# Designing a minibinder against a Thermococcus Mrr domain

The target is a type IV restriction endonuclease Mrr domain-containing protein from Thermococcus, possibly just one domain of it. Its site spans helices and loops, mixing aromatic and charged side chains.

Target sequence: MEVLEIKVKSLLKEAEELCALHGFRAVREFRSKDGSRIDLVILKEDGKVLAVEFENSYKWIKQRILYNAVKAKRAGFNRLVIVYPFNNDPLSRSWVEEYVKDELGVELILVKPDGFLSTLKESLKVKDQ

Starting 83-residue binder: DEEDEEDEEDIRFLARLLRELARAASSKGSPELQRKLRQARSIFRRFQANRESGGDDQDDIAEQLDRMFDPVYDLLLRRRRRQ

Here is the predicted structure of the unmutated complex.
Amino acid sequence: MEVLEIKVKSLLKEAEELCALHGFRAVREFRSKDGSRIDLVILKEDGKVLAVEFENSYKWIKQRILYNAVKAKRAGFNRLVIVYPFNNDPLSRSWVEEYVKDELGVELILVKPDGFLSTLKESLKVKDQ
Amino acid sequence: DEEDEEDEEDIRFLARLLRELARAASSKGSPELQRKLRQARSIFRRFQANRESGGDDQDDIAEQLDRMFDPVYDLLLRRRRRQ
Repeated sequence: MEVLEIKVKSLLKEAEELCALHGFRAVREFRSKDGSRIDLVILKEDGKVLAVEFENSYKWIKQRILYNAVKAKRAGFNRLVIVYPFNNDPLSRSWVEEYVKDELGVELILVKPDGFLSTLKESLKVKDQ
Repeated sequence: DEEDEEDEEDIRFLARLLRELARAASSKGSPELQRKLRQARSIFRRFQANRESGGDDQDDIAEQLDRMFDPVYDLLLRRRRRQ
């Protein structure tokens, strides 16, 4: 738990640096009009590009992911990255993935912490090779 | 203790989630959805009570609560008008 907290802050810094380098704006703890909060959002000019949530517990993960997708959709995002550190598949054979994709129109991207930055680069289409 | 803190965080999260779903259900005006949410909140209260009493049914009640979310989300997220 303590290690995950430190890792999240590091990942947020890396995301902010990547965004700044490529003309995106990263906003931590984004507050929607309905009072809900998203851990990190990425914006470009006046466009909403990506929402990101960090989930360090497998407990209730399906419900957390669904709620995160609802928040993202209501805030105007159609792509959501969930960063999780545990080994269990968060959406293994679950209705949540189908409902989020089919009913909310939100693309879910599930990634481990060490794959987060590369996932951002792909999602933002910023390859520096 | 660490496990107790995690359980308390889950309780707070579930309470928030159910409150948000109730808010969304109010704007939708669906008696079926509101009925399902009342059932889910009732199971949630049993979940809290079982935890506080140290009962052995925690996993069973959690599964009951988990099964309530599919019907609630289906009713909330679908805008079906077909018959």

Initially, binder helices 1 and 3 meet target Trp60, Gln63, Tyr67 and Trp95, with salt bridges to Lys59 and Arg64. All structures and outcomes here come from computation, not measurement. Each trial alters the current lead, at first the starting binder.

## Around target Trp60 and the periphery

Trial 1: what does Leu14Tyr/Ala62Glu do?

Prediction: binding weakens. Both original residues, in helices 1 and 3, rest against target Trp60, and the variant has no reliable pose. Larger, more polar replacements may fit poorly there.

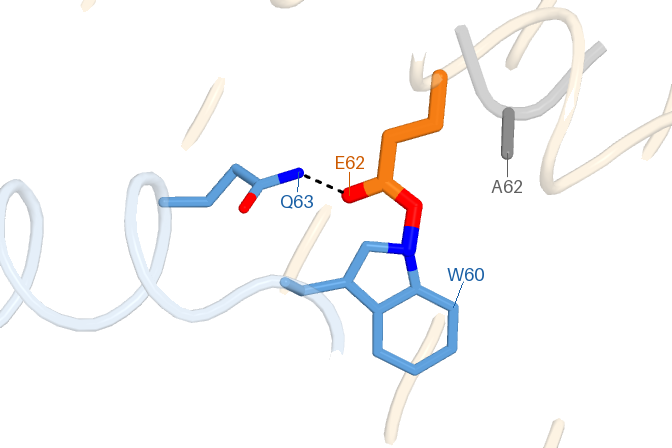
Ala62Glu near target Trp60 and Gln63, with the old side chain gray, the new orange and target residues blue. In every panel, a dashed line is a polar contact in that particular model; the text goes by what most predictions agree on, which may be fewer bonds.

Trial 2: how does Ser26Ala/Arg78Glu fare?

Prediction: binding is essentially unchanged. Loop position 26 makes no lasting contact either way, and position 78 gives up only a brush with target Tyr99. Though the pose shifts, both seem peripheral.

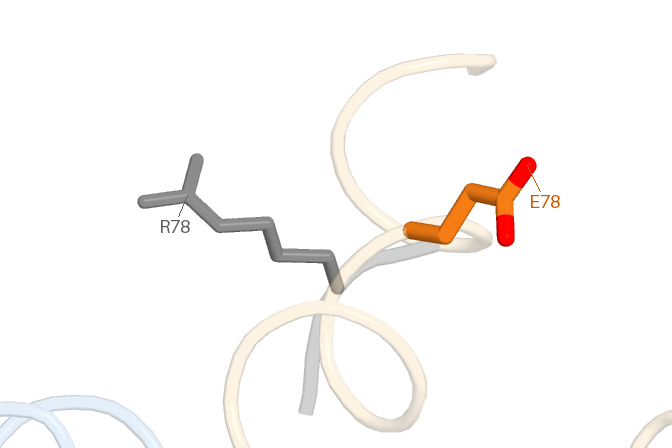
Arg78Glu, with the old binder overlaid on the new pose and no target residue close enough to draw.

Trial 3: what follows from Asp10Leu/Leu65Thr?

Prediction: the pair is harmless. In a shifted pose, Leu10 trades aspartate's salt bridges for packing against target Trp60, Gln63, Arg64 and Tyr67, while Thr65 leaves Trp60. Gains may offset losses.

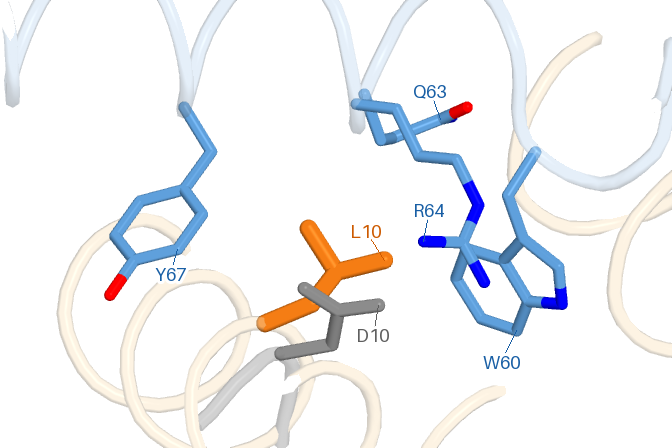
Asp10Leu near target Trp60, Gln63, Arg64 and Tyr67, with the old binder overlaid on the new pose.

## Along target Tyr67 and Tyr99

Trial 4: what does Glu20His/Phe47Tyr bring?

Prediction: binding is greatly improved, making this the current lead. The pose shifts. Glu20 lay against target Tyr67; His20 meets Val70 and Tyr99, hydrogen-bonding to the latter. A polar ring plausibly suits this partly nonpolar patch better than a carboxylate. Position 47, in helix 2, grazes target Trp60 before and after. Neither change is tested alone.

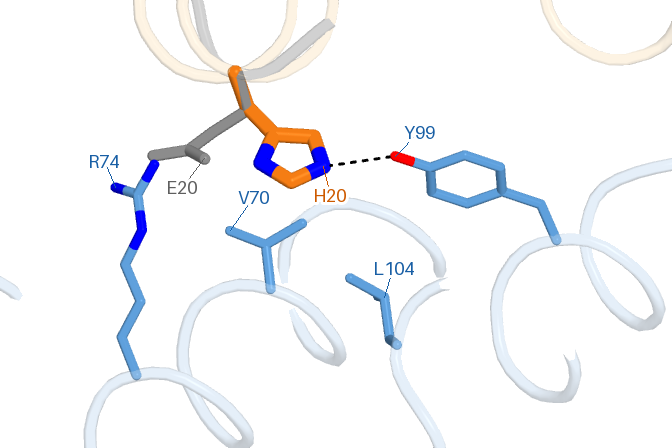
Glu20His near target Val70, Arg74, Tyr99 and Leu104, with the old binder overlaid on the new pose.

Trial 5: where does Phe13Met/Asp74Lys land?

Prediction: it comes out ahead and becomes the current lead. Flexible Met13 keeps phenylalanine's contacts with target Gln63, Arg64 and Tyr67 but releases Trp60. Lys74 lies against target Trp95, which aspartate only skimmed; its longer chain may cover the ring better. Binder Asp66 also regains a hydrogen bond to target Gln63.

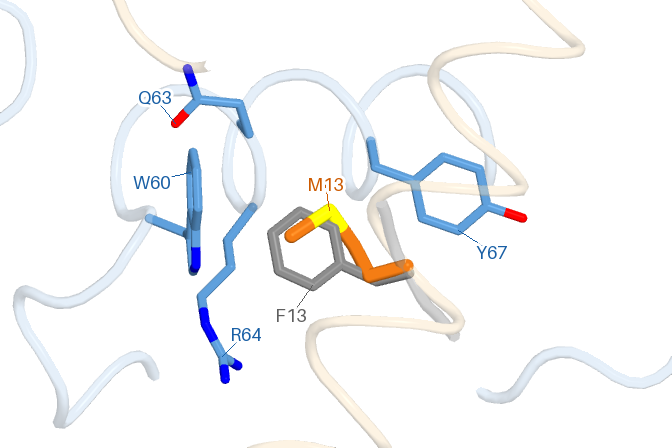
Phe13Met beside target Trp60, Gln63, Arg64 and Tyr67.

Trial 6: what about Arg16Val/Lys28Val?

Prediction: binding is reduced. Val16 still touches target Tyr67, and loop position 28 stays off the interface, but binder Met13 loses target Arg64. Arginine's long, charged side chain may suit the aromatic ring better.

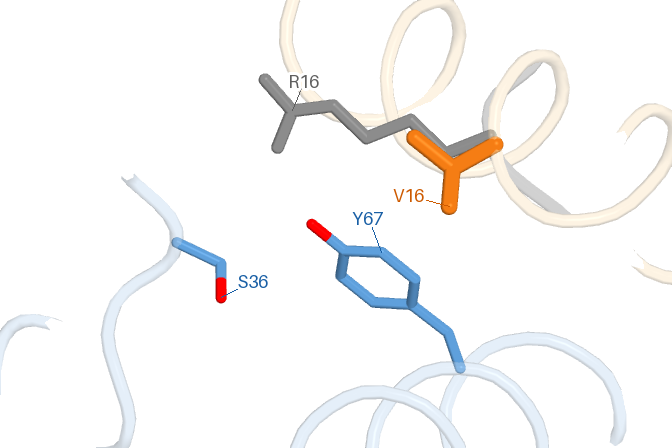
Arg16Val beside target Ser36 and Tyr67.

## From target Trp60 to Trp95

Trial 7: how does Leu17Ile/Tyr47Arg compare?

Prediction: it falls far behind. Ile17 keeps target Leu66 but exchanges Gln63 for Tyr67. In the current lead, Tyr47 nestles against target Trp60 and hydrogen-bonds to it; Arg47 does neither. Binder Asp70 also loses its hydrogen bond to the target's Trp95 backbone.

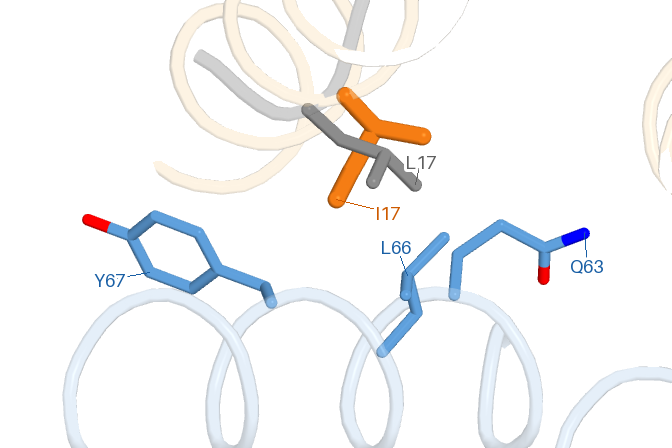
Leu17Ile beside target Gln63, Leu66 and Tyr67.

Trial 8: what happens with Tyr47His/Leu77Ile?

Prediction: binding weakens sharply. Ile77 retains leucine's contacts with target Trp95, Glu98 and Tyr99, whereas His47 disengages from Trp60. With trial 7, this suggests that tyrosine's ring and reach matter.

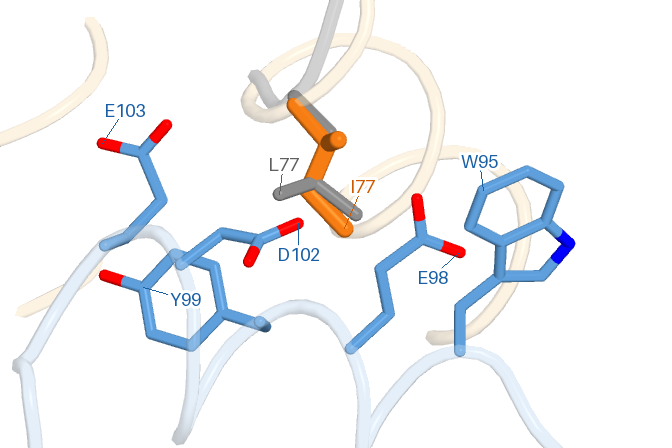
Leu77Ile beside target Trp95, Glu98, Tyr99, Asp102 and Glu103.

Trial 9: what is the effect of Glu6Gln/Ala62Gly?

Prediction: binding holds steady. Position 6 skims target Arg64 either way. Gly62 only grazes target Trp60, so alanine's methyl contact appears dispensable.

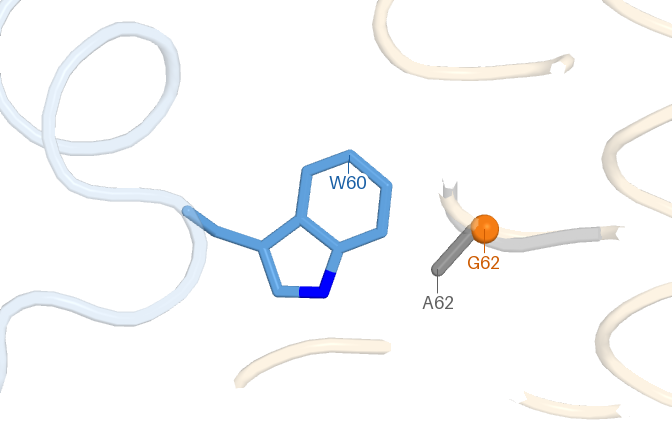
Ala62Gly beside target Trp60.

Trial 10: what comes of Leu17Ala/Asp70Glu?

Prediction: there is little difference. Ala17 withdraws to the edge of target Gln63 and Leu66, while binder Leu21 gains Leu66, perhaps compensating. Glu70 preserves the bond to the target's Trp95 backbone and adds one to Ser94. Binder Tyr47 loses its hydrogen bond, which therefore seems inessential.

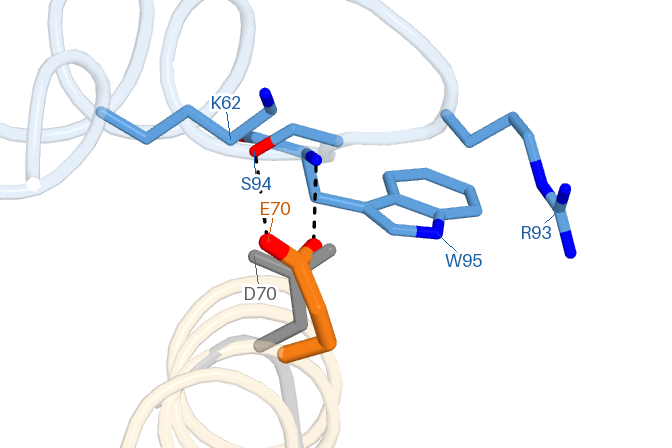
Asp70Glu beside target Lys62, Arg93, Ser94 and Trp95.

## Around target Gln63 and Leu66

Trial 11: how does Leu17Met/Ala62Trp do?

Prediction: the pair is very harmful. Met17 still meets target Gln63 and Leu66, and Trp62 still meets Trp60. Binder Tyr47 loses its hydrogen bond, but trial 10 tolerated that. Crowding by the bulky tryptophan is plausible, though unproven.

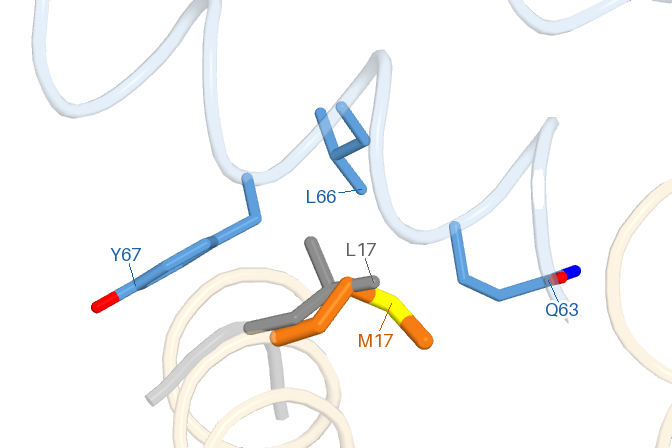
Leu17Met beside target Gln63, Leu66 and Tyr67.

Trial 12: what does Asp10Ser/Phe69Tyr change?

Prediction: binding is reduced. Ser10 forfeits the salt bridges to target Lys59 and Arg64 and only brushes Trp60; position 69 stays against Gln63. Unlike leucine in trial 3's earlier design, serine offers no replacement packing, which may explain the loss.

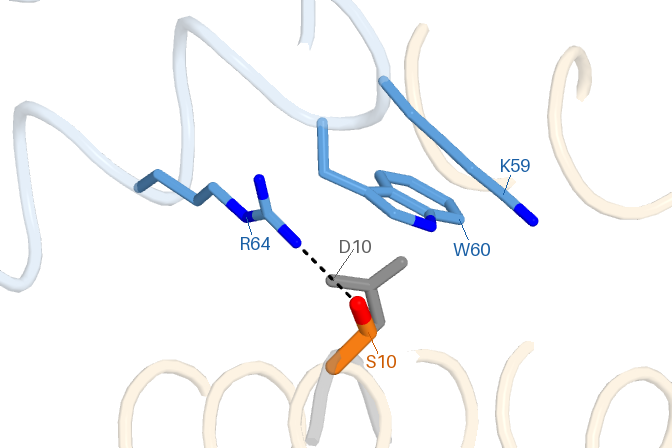
Asp10Ser beside target Lys59, Trp60 and Arg64.

Trial 13: where does Leu17Ile/Leu21Val end up?

Prediction: it comes out behind. Ile17 again swaps target Gln63 for Tyr67. The shorter Val21 loses target Tyr99, as does binder Tyr73, suggesting that covering this ring matters.

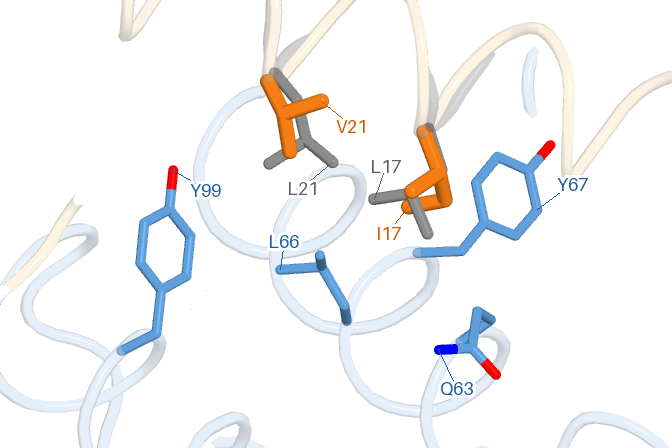
Leu17Ile/Leu21Val beside target Gln63, Leu66, Tyr67 and Tyr99.

Trial 14: what results from Tyr73Phe/Leu76Tyr?

Prediction: binding weakens. Lacking the hydroxyl, Phe73 keeps target Leu66, Trp95 and Tyr99 but loses Val96. Position 76 remains against Tyr99, while binder Leu77 leaves it and Asp70 loses its bond to the Trp95 backbone. Helix 3 may sit less snugly.

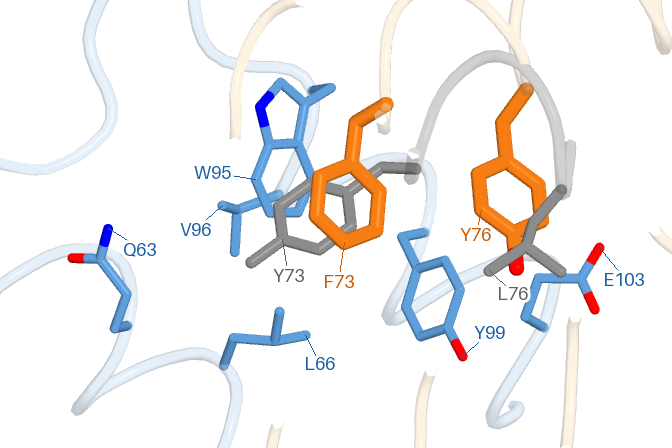
Tyr73Phe/Leu76Tyr beside target Gln63, Leu66, Trp95, Val96, Tyr99 and Glu103.

Trial 15: how does Arg16Leu/Leu17Trp perform?

Prediction: binding is much reduced. Both positions keep their target partners, Tyr67 for 16 and Gln63 and Leu66 for 17. However, binder Asp66 loses its hydrogen bond to Gln63, and Asp70 lets go of Trp95. Tryptophan's bulk may displace helix 3, though losing arginine could contribute.

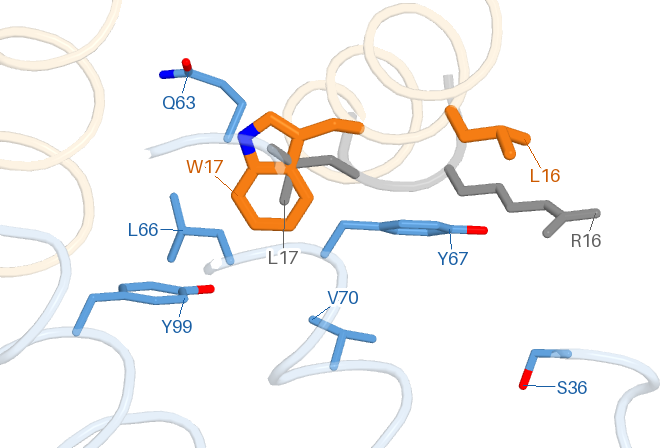
Arg16Leu/Leu17Trp beside target Ser36, Gln63, Leu66, Tyr67, Val70 and Tyr99.

## Near target Asp102 and Trp95

Trial 16: what does Glu6Asp/Arg80Gln do?

Prediction: binding is about the same. Asp6 drops a faint contact with target Arg64. Arg80 lay against target Glu103; Gln80 instead meets Asp102 and hydrogen-bonds to its backbone, apparently an even trade.

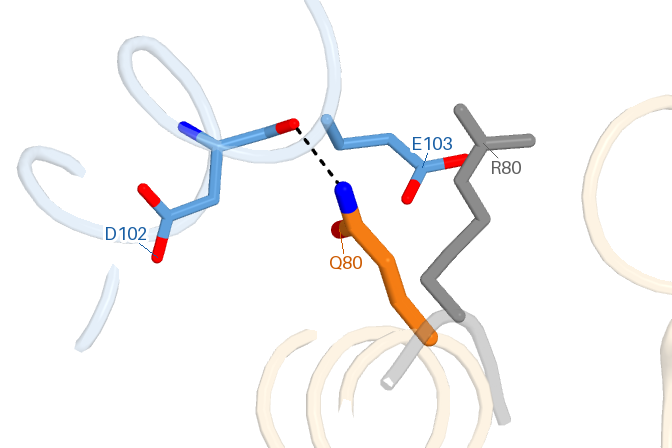
Arg80Gln beside target Asp102 and Glu103.

Trial 17: how does Arg16Ala/Lys74Asp turn out?

Prediction: the pair is harmful. The replacements still touch target Tyr67 and Trp95 respectively, but binder Asp70 loses its bond to the Trp95 backbone and Tyr73 loses Tyr99. Long, positive side chains may serve these rings better.

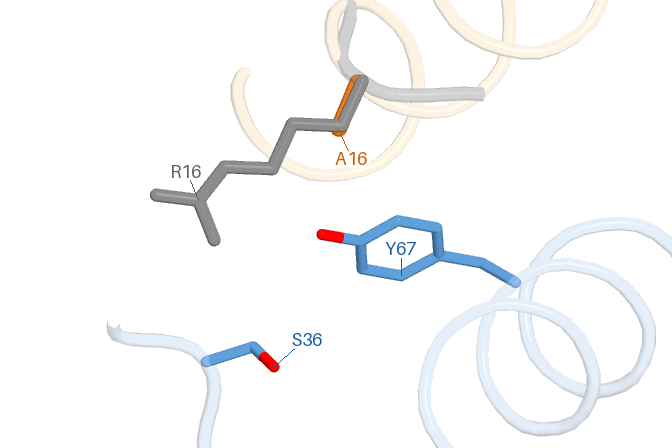
Arg16Ala beside target Ser36 and Tyr67.

Trial 18: what follows Met13Arg/Asp70Asn?

Prediction: binding drops steeply. Arg13 abandons target Gln63 and Tyr67 and brings positive charge close to Arg64. Asn70 keeps the bond to the target's Trp95 backbone and adds one to that of Arg93. Repulsion and lost packing at 13 seem the likelier cause, although the changes are not separated.

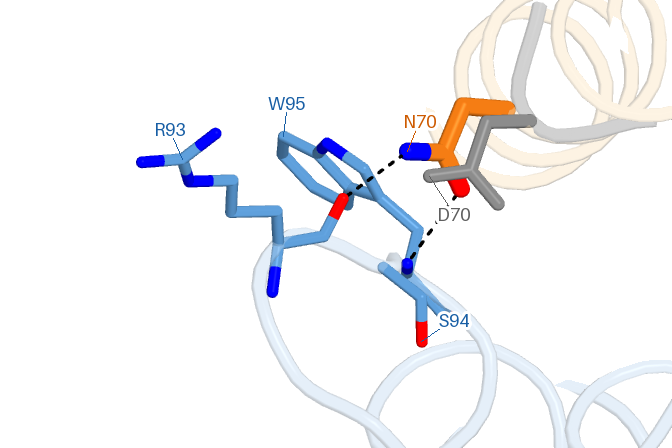
Asp70Asn beside target Arg93, Ser94 and Trp95.

## What this target wants

The best design is trial 5's, carrying Phe13Met/Glu20His/Phe47Tyr/Asp74Lys. Its modelled interface is confident, and its predicted binding is far better than the start's.

Final sequence: DEEDEEDEEDIRMLARLLRHLARAASSKGSPELQRKLRQARSIFRRYQANRESGGDDQDDIAEQLDRMFDPVYKLLLRRRRRQ

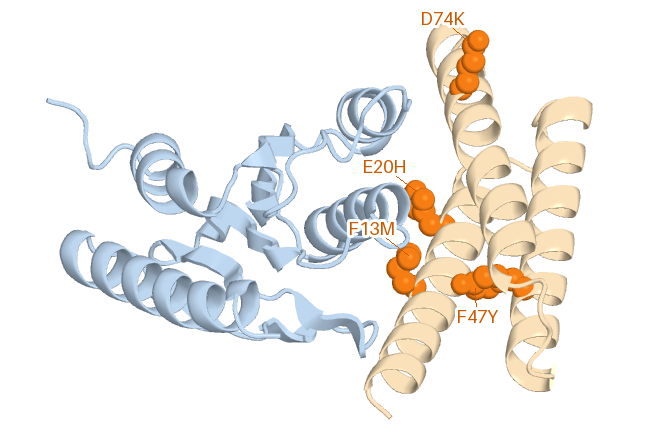
The final complex, with the target pale blue, the binder pale orange and side chains differing from the start as orange spheres.

Since changes came in pairs, individual preferences are inferences. The predictions favor covering the target's aromatic rings: binder Tyr47 at Trp60, Arg16 at Tyr67, Lys74 at Trp95, and His20, Leu21, Tyr73, Leu76 and Leu77 around Tyr99. They also favor uncharged Met13 beside target Arg64, acidic Asp10 facing Lys59 and Arg64, and Asp or Glu at 70 bonding to the Trp95 backbone.

Binder positions 6, 26, 78 and 80 appear tolerant. The predictions favor Ala or Gly at 62 and Leu or Ala at 17. They argue against bulk at either, isoleucine at 17, positive charge at 13, nonpolar replacements for Arg16, and side chains that withdraw from the target at 21 or 47.